# Reading a minibinder's interface with proteasome subunit alpha type-5

The starting design is a 69-residue minibinder that lays a helix and a strand against its target, eukaryotic proteasome subunit alpha type-5. Because the structures and outcomes here come from modelling, experiments might show something different.

Target sequence: MFLTRSEYDSSASYMLSDFGQISQPLCVSTSSSQKWGVNTFSPEGRLFQVEYAIEAIKLGSTAIGIQTSEGVCLAVEKRITSPLMEPSSIEKIVEIDAHIGCAMSGLIADAKTLIDKARVETQNHWFTYNETMTVESVTQAVSNLALQFGEEDADPGAMSRPFGVALLFGGVDEKGPQLFHMDPSGTFVQCDARAIGSASEGAQSSLQEVYHKSMTLKEAIKSSLIILKQVMEEKLNATNIEVFFCFIQIS

Starting design: DDFDDLSEFELDKLFDKYLDKQLDKIFDEIEKAIKSGSSTSVVKWKDFRVYQFILTFDLDFDFDFDDLD

The binder's second strand pairs, backbone to backbone, with the target strand running from Ile241 to Gln249. Its helix covers nonpolar target residues, including Ile221, Leu225 and Phe245, and forms salt bridges with Lys218 and Lys222. Its first strand reaches the target loop around His99. Each mutant is built from, and compared with, the incumbent, the best design so far.

## The surface around target Phe245 and Phe247

Problem: What does I30V do in the binder's helix?

Solution: It is predicted to be neutral, and the incumbent stays. Valine meets target Phe245 and Phe247 just as isoleucine does, so the extra carbon seems dispensable.

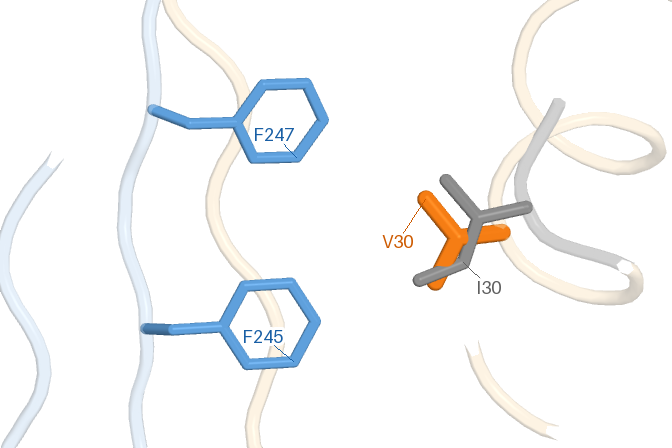
I30V beside target Phe245 and Phe247, with the old side chain gray, the new one orange and target residues blue. In every panel, a dashed line is a polar contact in that particular model; some don't hold up in repeat predictions, and the text doesn't count them.

Problem: How does F53Y, in the second strand, fare?

Solution: Predicted affinity is higher, and this mutant becomes the incumbent. Tyrosine keeps the backbone hydrogen bond to target Phe245 and the ring's contacts with Phe245 and Phe247, while binder Gln52 loses some packing. The added hydroxyl has no evident partner, leaving the gain unexplained.

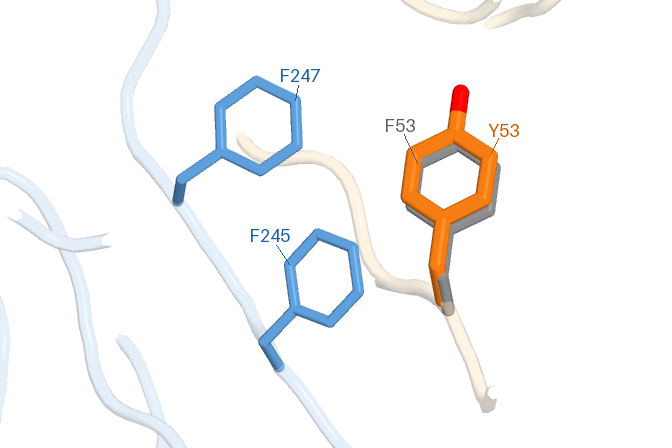
F53Y with target Phe245 and Phe247.

## The paired strands and the following loop

Problem: What follows from R49G, early in the second strand?

Solution: It is predicted to weaken binding greatly and is dropped. The backbone hydrogen bond to target Gln249 disappears, the pose shifts, and neighbouring Asp47 loses its bond to target Ser251. Glycine's flexibility may loosen the strand.

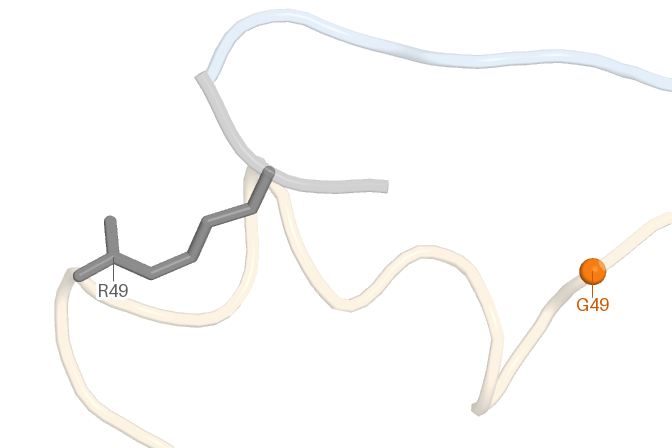
R49G, with the old binder laid onto the new pose and no target residue near enough to draw.

Problem: What about I54T, further along that strand?

Solution: This substitution is predicted to improve binding and is carried forward. Isoleucine rests against target Phe244, whereas threonine only grazes Val243 and Phe244. Threonine keeps the branched shape that suits strands while adding polarity, but the contacts do not account for the improvement.

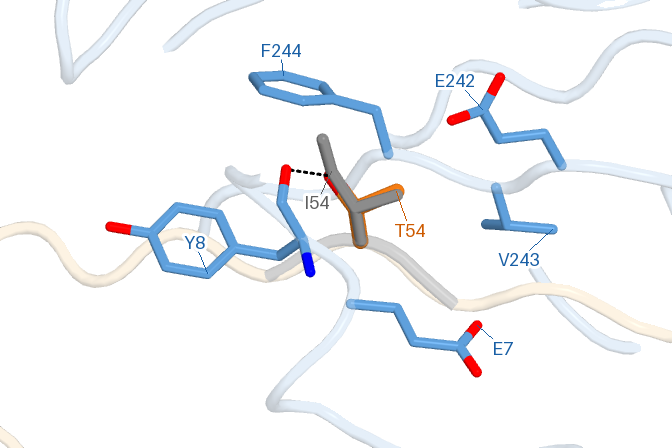
I54T with target Glu242, Val243 and Phe244.

Problem: How does R49G behave with Thr54 in place?

Solution: Predicted affinity is far lower, so Arg49 stays. This time the bond to target Gln249 survives, yet the pose shifts and binder Phe57 loses its backbone bond to target Ile241. The two glycine mutants together suggest a less stable strand rather than the loss of one particular bond.

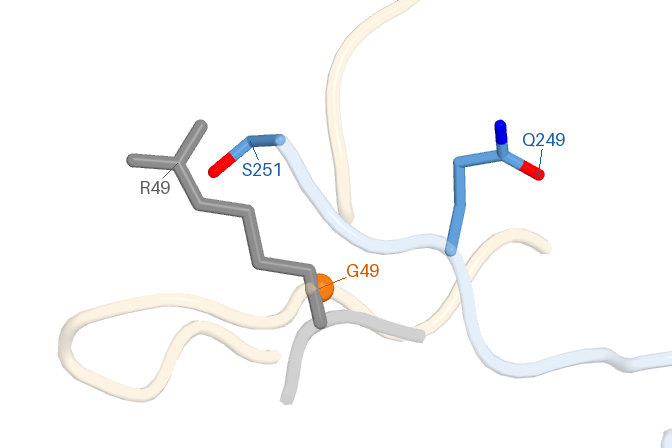
R49G with target Gln249 and Ser251.

Problem: Does D60N, in the loop after the strand, matter?

Solution: It is predicted to leave binding essentially unchanged and is not kept. Neither residue has a lasting contact with the target, which may be why removing the charge matters little.

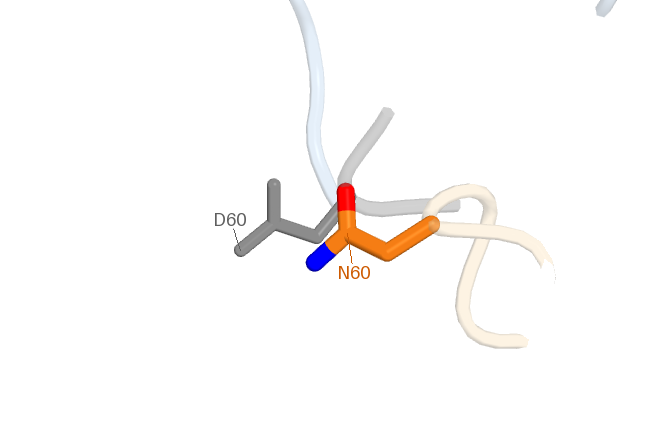
D60N, with no target residue near enough to draw.

Problem: What happens with Q52P, in mid-strand?

Solution: The substitution is predicted to be deleterious, and the incumbent stands. Glutamine hydrogen-bonds to target Glu95 and the Ala98 backbone while lying against Phe244 and Cys246. Proline keeps only the Phe244 contact. It cannot donate hydrogen bonds and fits strands poorly, and either could contribute.

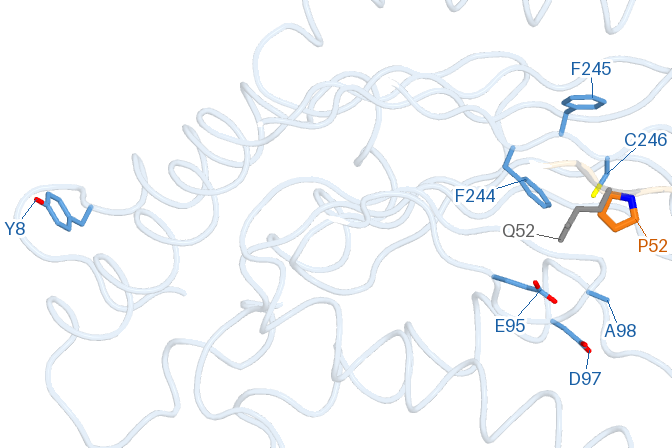
Q52P with target Glu95, Ala98, Phe244 and Cys246.

Problem: How does the same strand respond to L55N?

Solution: The mutant is predicted to impair binding severely and is set aside. Leucine touches target Phe245 and makes a backbone bond to Val243; asparagine keeps neither, and the pose moves. A polar residue that forms strands poorly probably sits badly in this nonpolar spot.

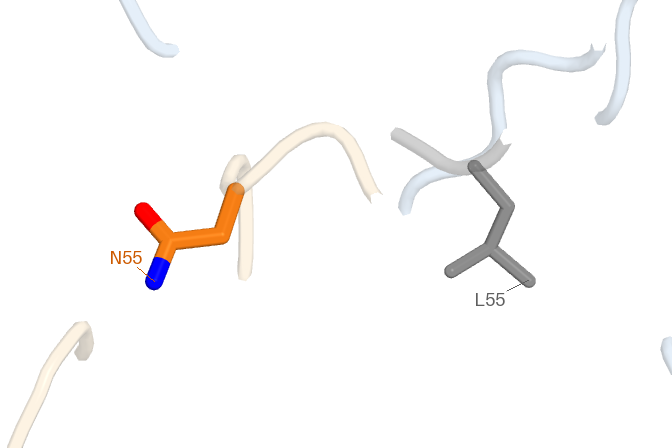
L55N, with the old binder laid onto the new pose and no target residue near enough to draw.

## The helix face and the neighbouring strand

Problem: What comes of pairing D16W in the helix with D58V in the strand?

Solution: Together they are predicted to weaken binding, so neither is kept. Trp16 trades a salt bridge with target Lys222 for contacts with Leu225, Ile226 and Lys229. Position 58 only brushes target Thr239 and Asn240 either way. The pose shifts and binder Phe27 loses contacts, perhaps because of tryptophan's bulk, though the two effects cannot be separated.

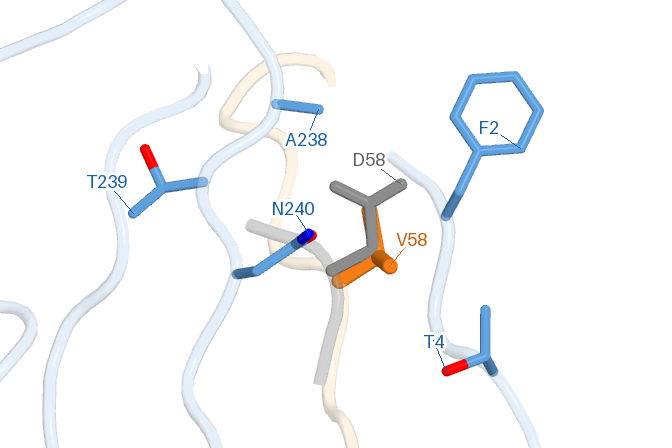
D58V with target Thr239 and Asn240.

Problem: What is the effect of Q52R in the strand?

Solution: Predicted affinity is lower, and Gln52 remains. Arginine forms a salt bridge with target Glu95 and still meets Phe244 and Cys246, but the pose shifts and binder Phe57 changes its backbone partner. Like proline, arginine lacks the bond to the target's Ala98 backbone, suggesting that glutamine's particular hydrogen bonds matter.

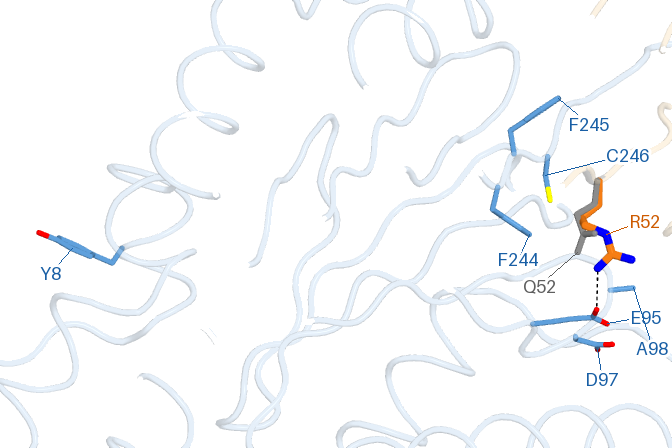
Q52R with target Glu95, Ala98, Phe244 and Cys246.

Problem: How does the helix take F27N?

Solution: It is predicted to be strongly deleterious and is discarded. Phenylalanine spans target Leu217, Lys218, Ile221 and Phe245, bridging a helix and a strand. Asparagine holds none of them steadily, and the pose shifts. It is probably too small and polar for this hollow.

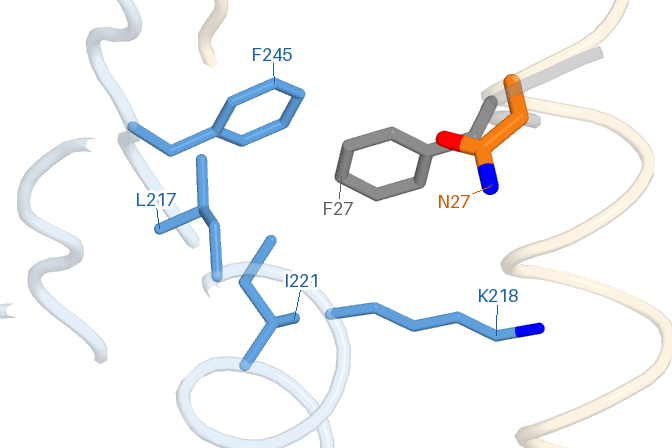
F27N with target Leu217, Lys218, Ile221 and Phe245.

Problem: And K25R, nearby in the helix?

Solution: Predicted affinity is about the same, so the incumbent is retained. The positive charge is preserved, and neither side chain settles against the target.

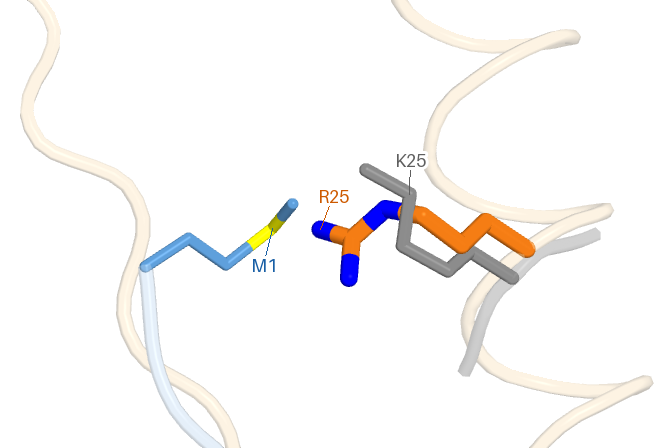
K25R with target Met1.

Problem: What does the helix substitution L23E do?

Solution: It is predicted to impair binding greatly and is rejected. Leucine nestles among target Ile221, Lys218 and Lys222, whose lysine stems offer nonpolar surface. The mutant's placement is too uncertain to read contacts from, but burying a charge here would plausibly be costly, even near lysines.

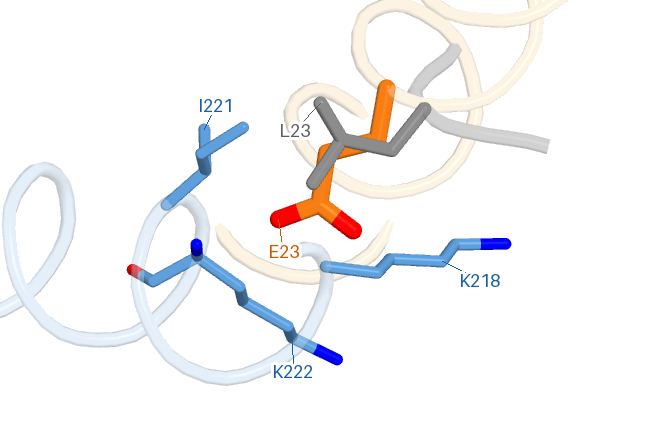
L23E with target Lys218, Ile221 and Lys222.

Problem: How do D20A in the helix and F57L in the strand fare together?

Solution: The pair is predicted to weaken binding and is not adopted. Ala20 still touches target Lys222 but cannot form the salt bridge. Leu57 leaves target Leu225 and Val243 for Met1 and Ile241, and its backbone bond moves from Ile241 to Ala238 as the pose shifts. Either substitution could be responsible.

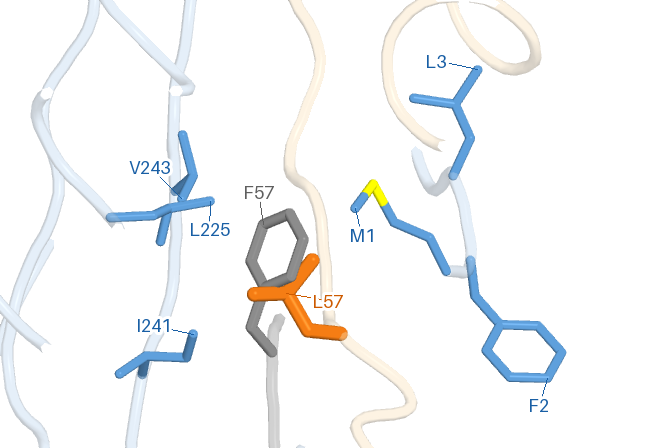
F57L with target Met1, Leu225, Ile241 and Val243.

Problem: What results from L19Y in the helix?

Solution: Predicted affinity is much lower, so Leu19 stays. Leucine fits among target Lys222, Leu225 and Ile226. Tyrosine instead hydrogen-bonds to the Leu225 backbone and leans on Lys229, while binder Asp16 loses its salt bridge in a shifted pose. The ring seems too large for the site.

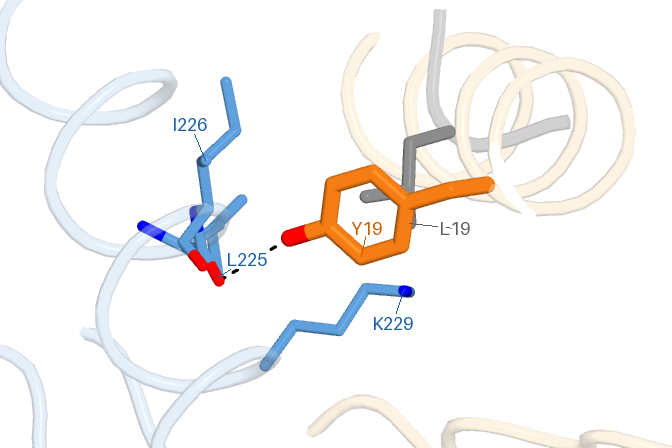
L19Y with target Leu225, Ile226 and Lys229, the old binder laid onto the new pose.

## The strand's far end and the helix's edge

Problem: What do T54D and T56F do together in the strand?

Solution: They are predicted to be highly deleterious, and both threonines remain. The binder adopts a different pose. Asp54 loses threonine's light touch on the target, and Phe56 skims target Val243 where Thr56 meets Asn240. Repulsion from target Glu242 or crowding by the new ring might contribute, but neither substitution is tested alone.

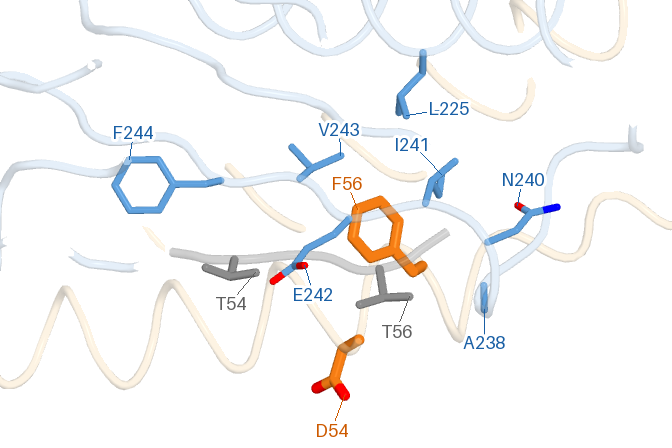
T54D and T56F with target Asn240, Glu242, Val243 and Phe244.

Problem: What about L55V in the strand with L59A in the loop?

Solution: This combination is predicted to strengthen binding and becomes the incumbent. Val55 gives up target Phe245 but, unlike asparagine, keeps the backbone bond to Val243. Ala59 relinquishes target Lys229, Met232 and Ile241 and a backbone bond to Thr239, while binder Phe61 gains contact with Ile241. Valine's preference for strands or the rearranged loop may help; neither can be credited alone.

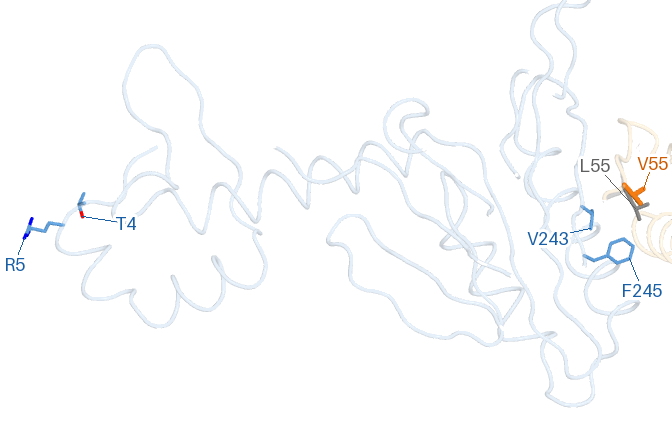
L55V with target Val243 and Phe245.

Problem: How does D16E, in the helix, compare?

Solution: It is predicted to be neutral, so Asp16 stays. Glutamate preserves the salt bridge with target Lys222 and adds packing against Lys222 and Ile226, to no evident advantage.

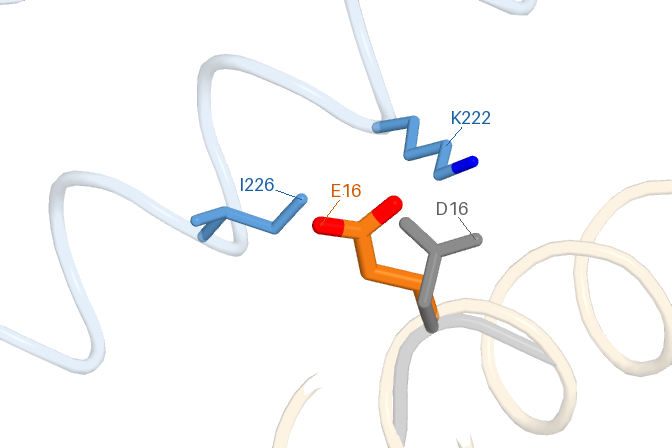
D16E with target Lys222 and Ile226.

## The whole interface

The best design carries F53Y, I54T, L55V and L59A. Its predicted affinity is far higher than the starting design's, and its interface is modelled with confidence.

Final design: DDFDDLSEFELDKLFDKYLDKQLDKIFDEIEKAIKSGSSTSVVKWKDFRVYQYTVTFDADFDFDFDDLD

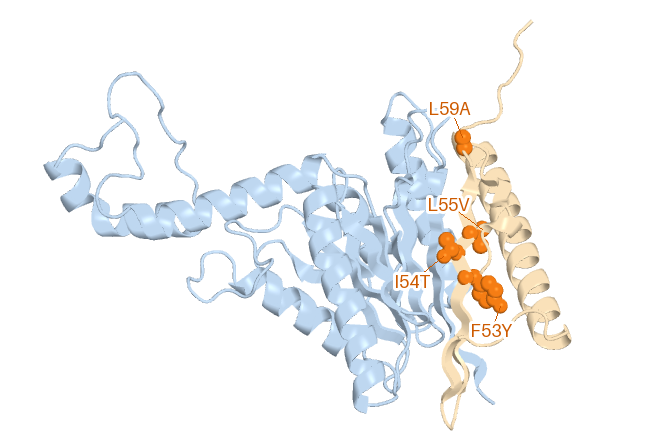
The final complex, with the target pale blue, the binder pale orange and the substituted side chains as orange spheres.

On the binder's helix, the predictions favor Leu19, Leu23 and Phe27 fitted closely to the target's nonpolar surface. Asp16, Asp20 and Asp24 meet target Lys222 and Lys218 alongside them, and either acid serves at position 16. They disfavor tyrosine at 19, glutamate at 23 and asparagine at 27, while tolerating conservative changes at 25, 30 and 60.

On the binder's strand, they favor continuous backbone pairing, with glutamine at 52, tyrosine at 53, threonine at 54 and a nonpolar residue at 55, best as valine together with Ala59. Phe57 covers target Leu225 and Val243, though it is never tested alone. The substitutions to avoid are glycine at 49, proline or arginine at 52, asparagine at 55 and the combination of Asp54 with Phe56, all predicted to weaken binding.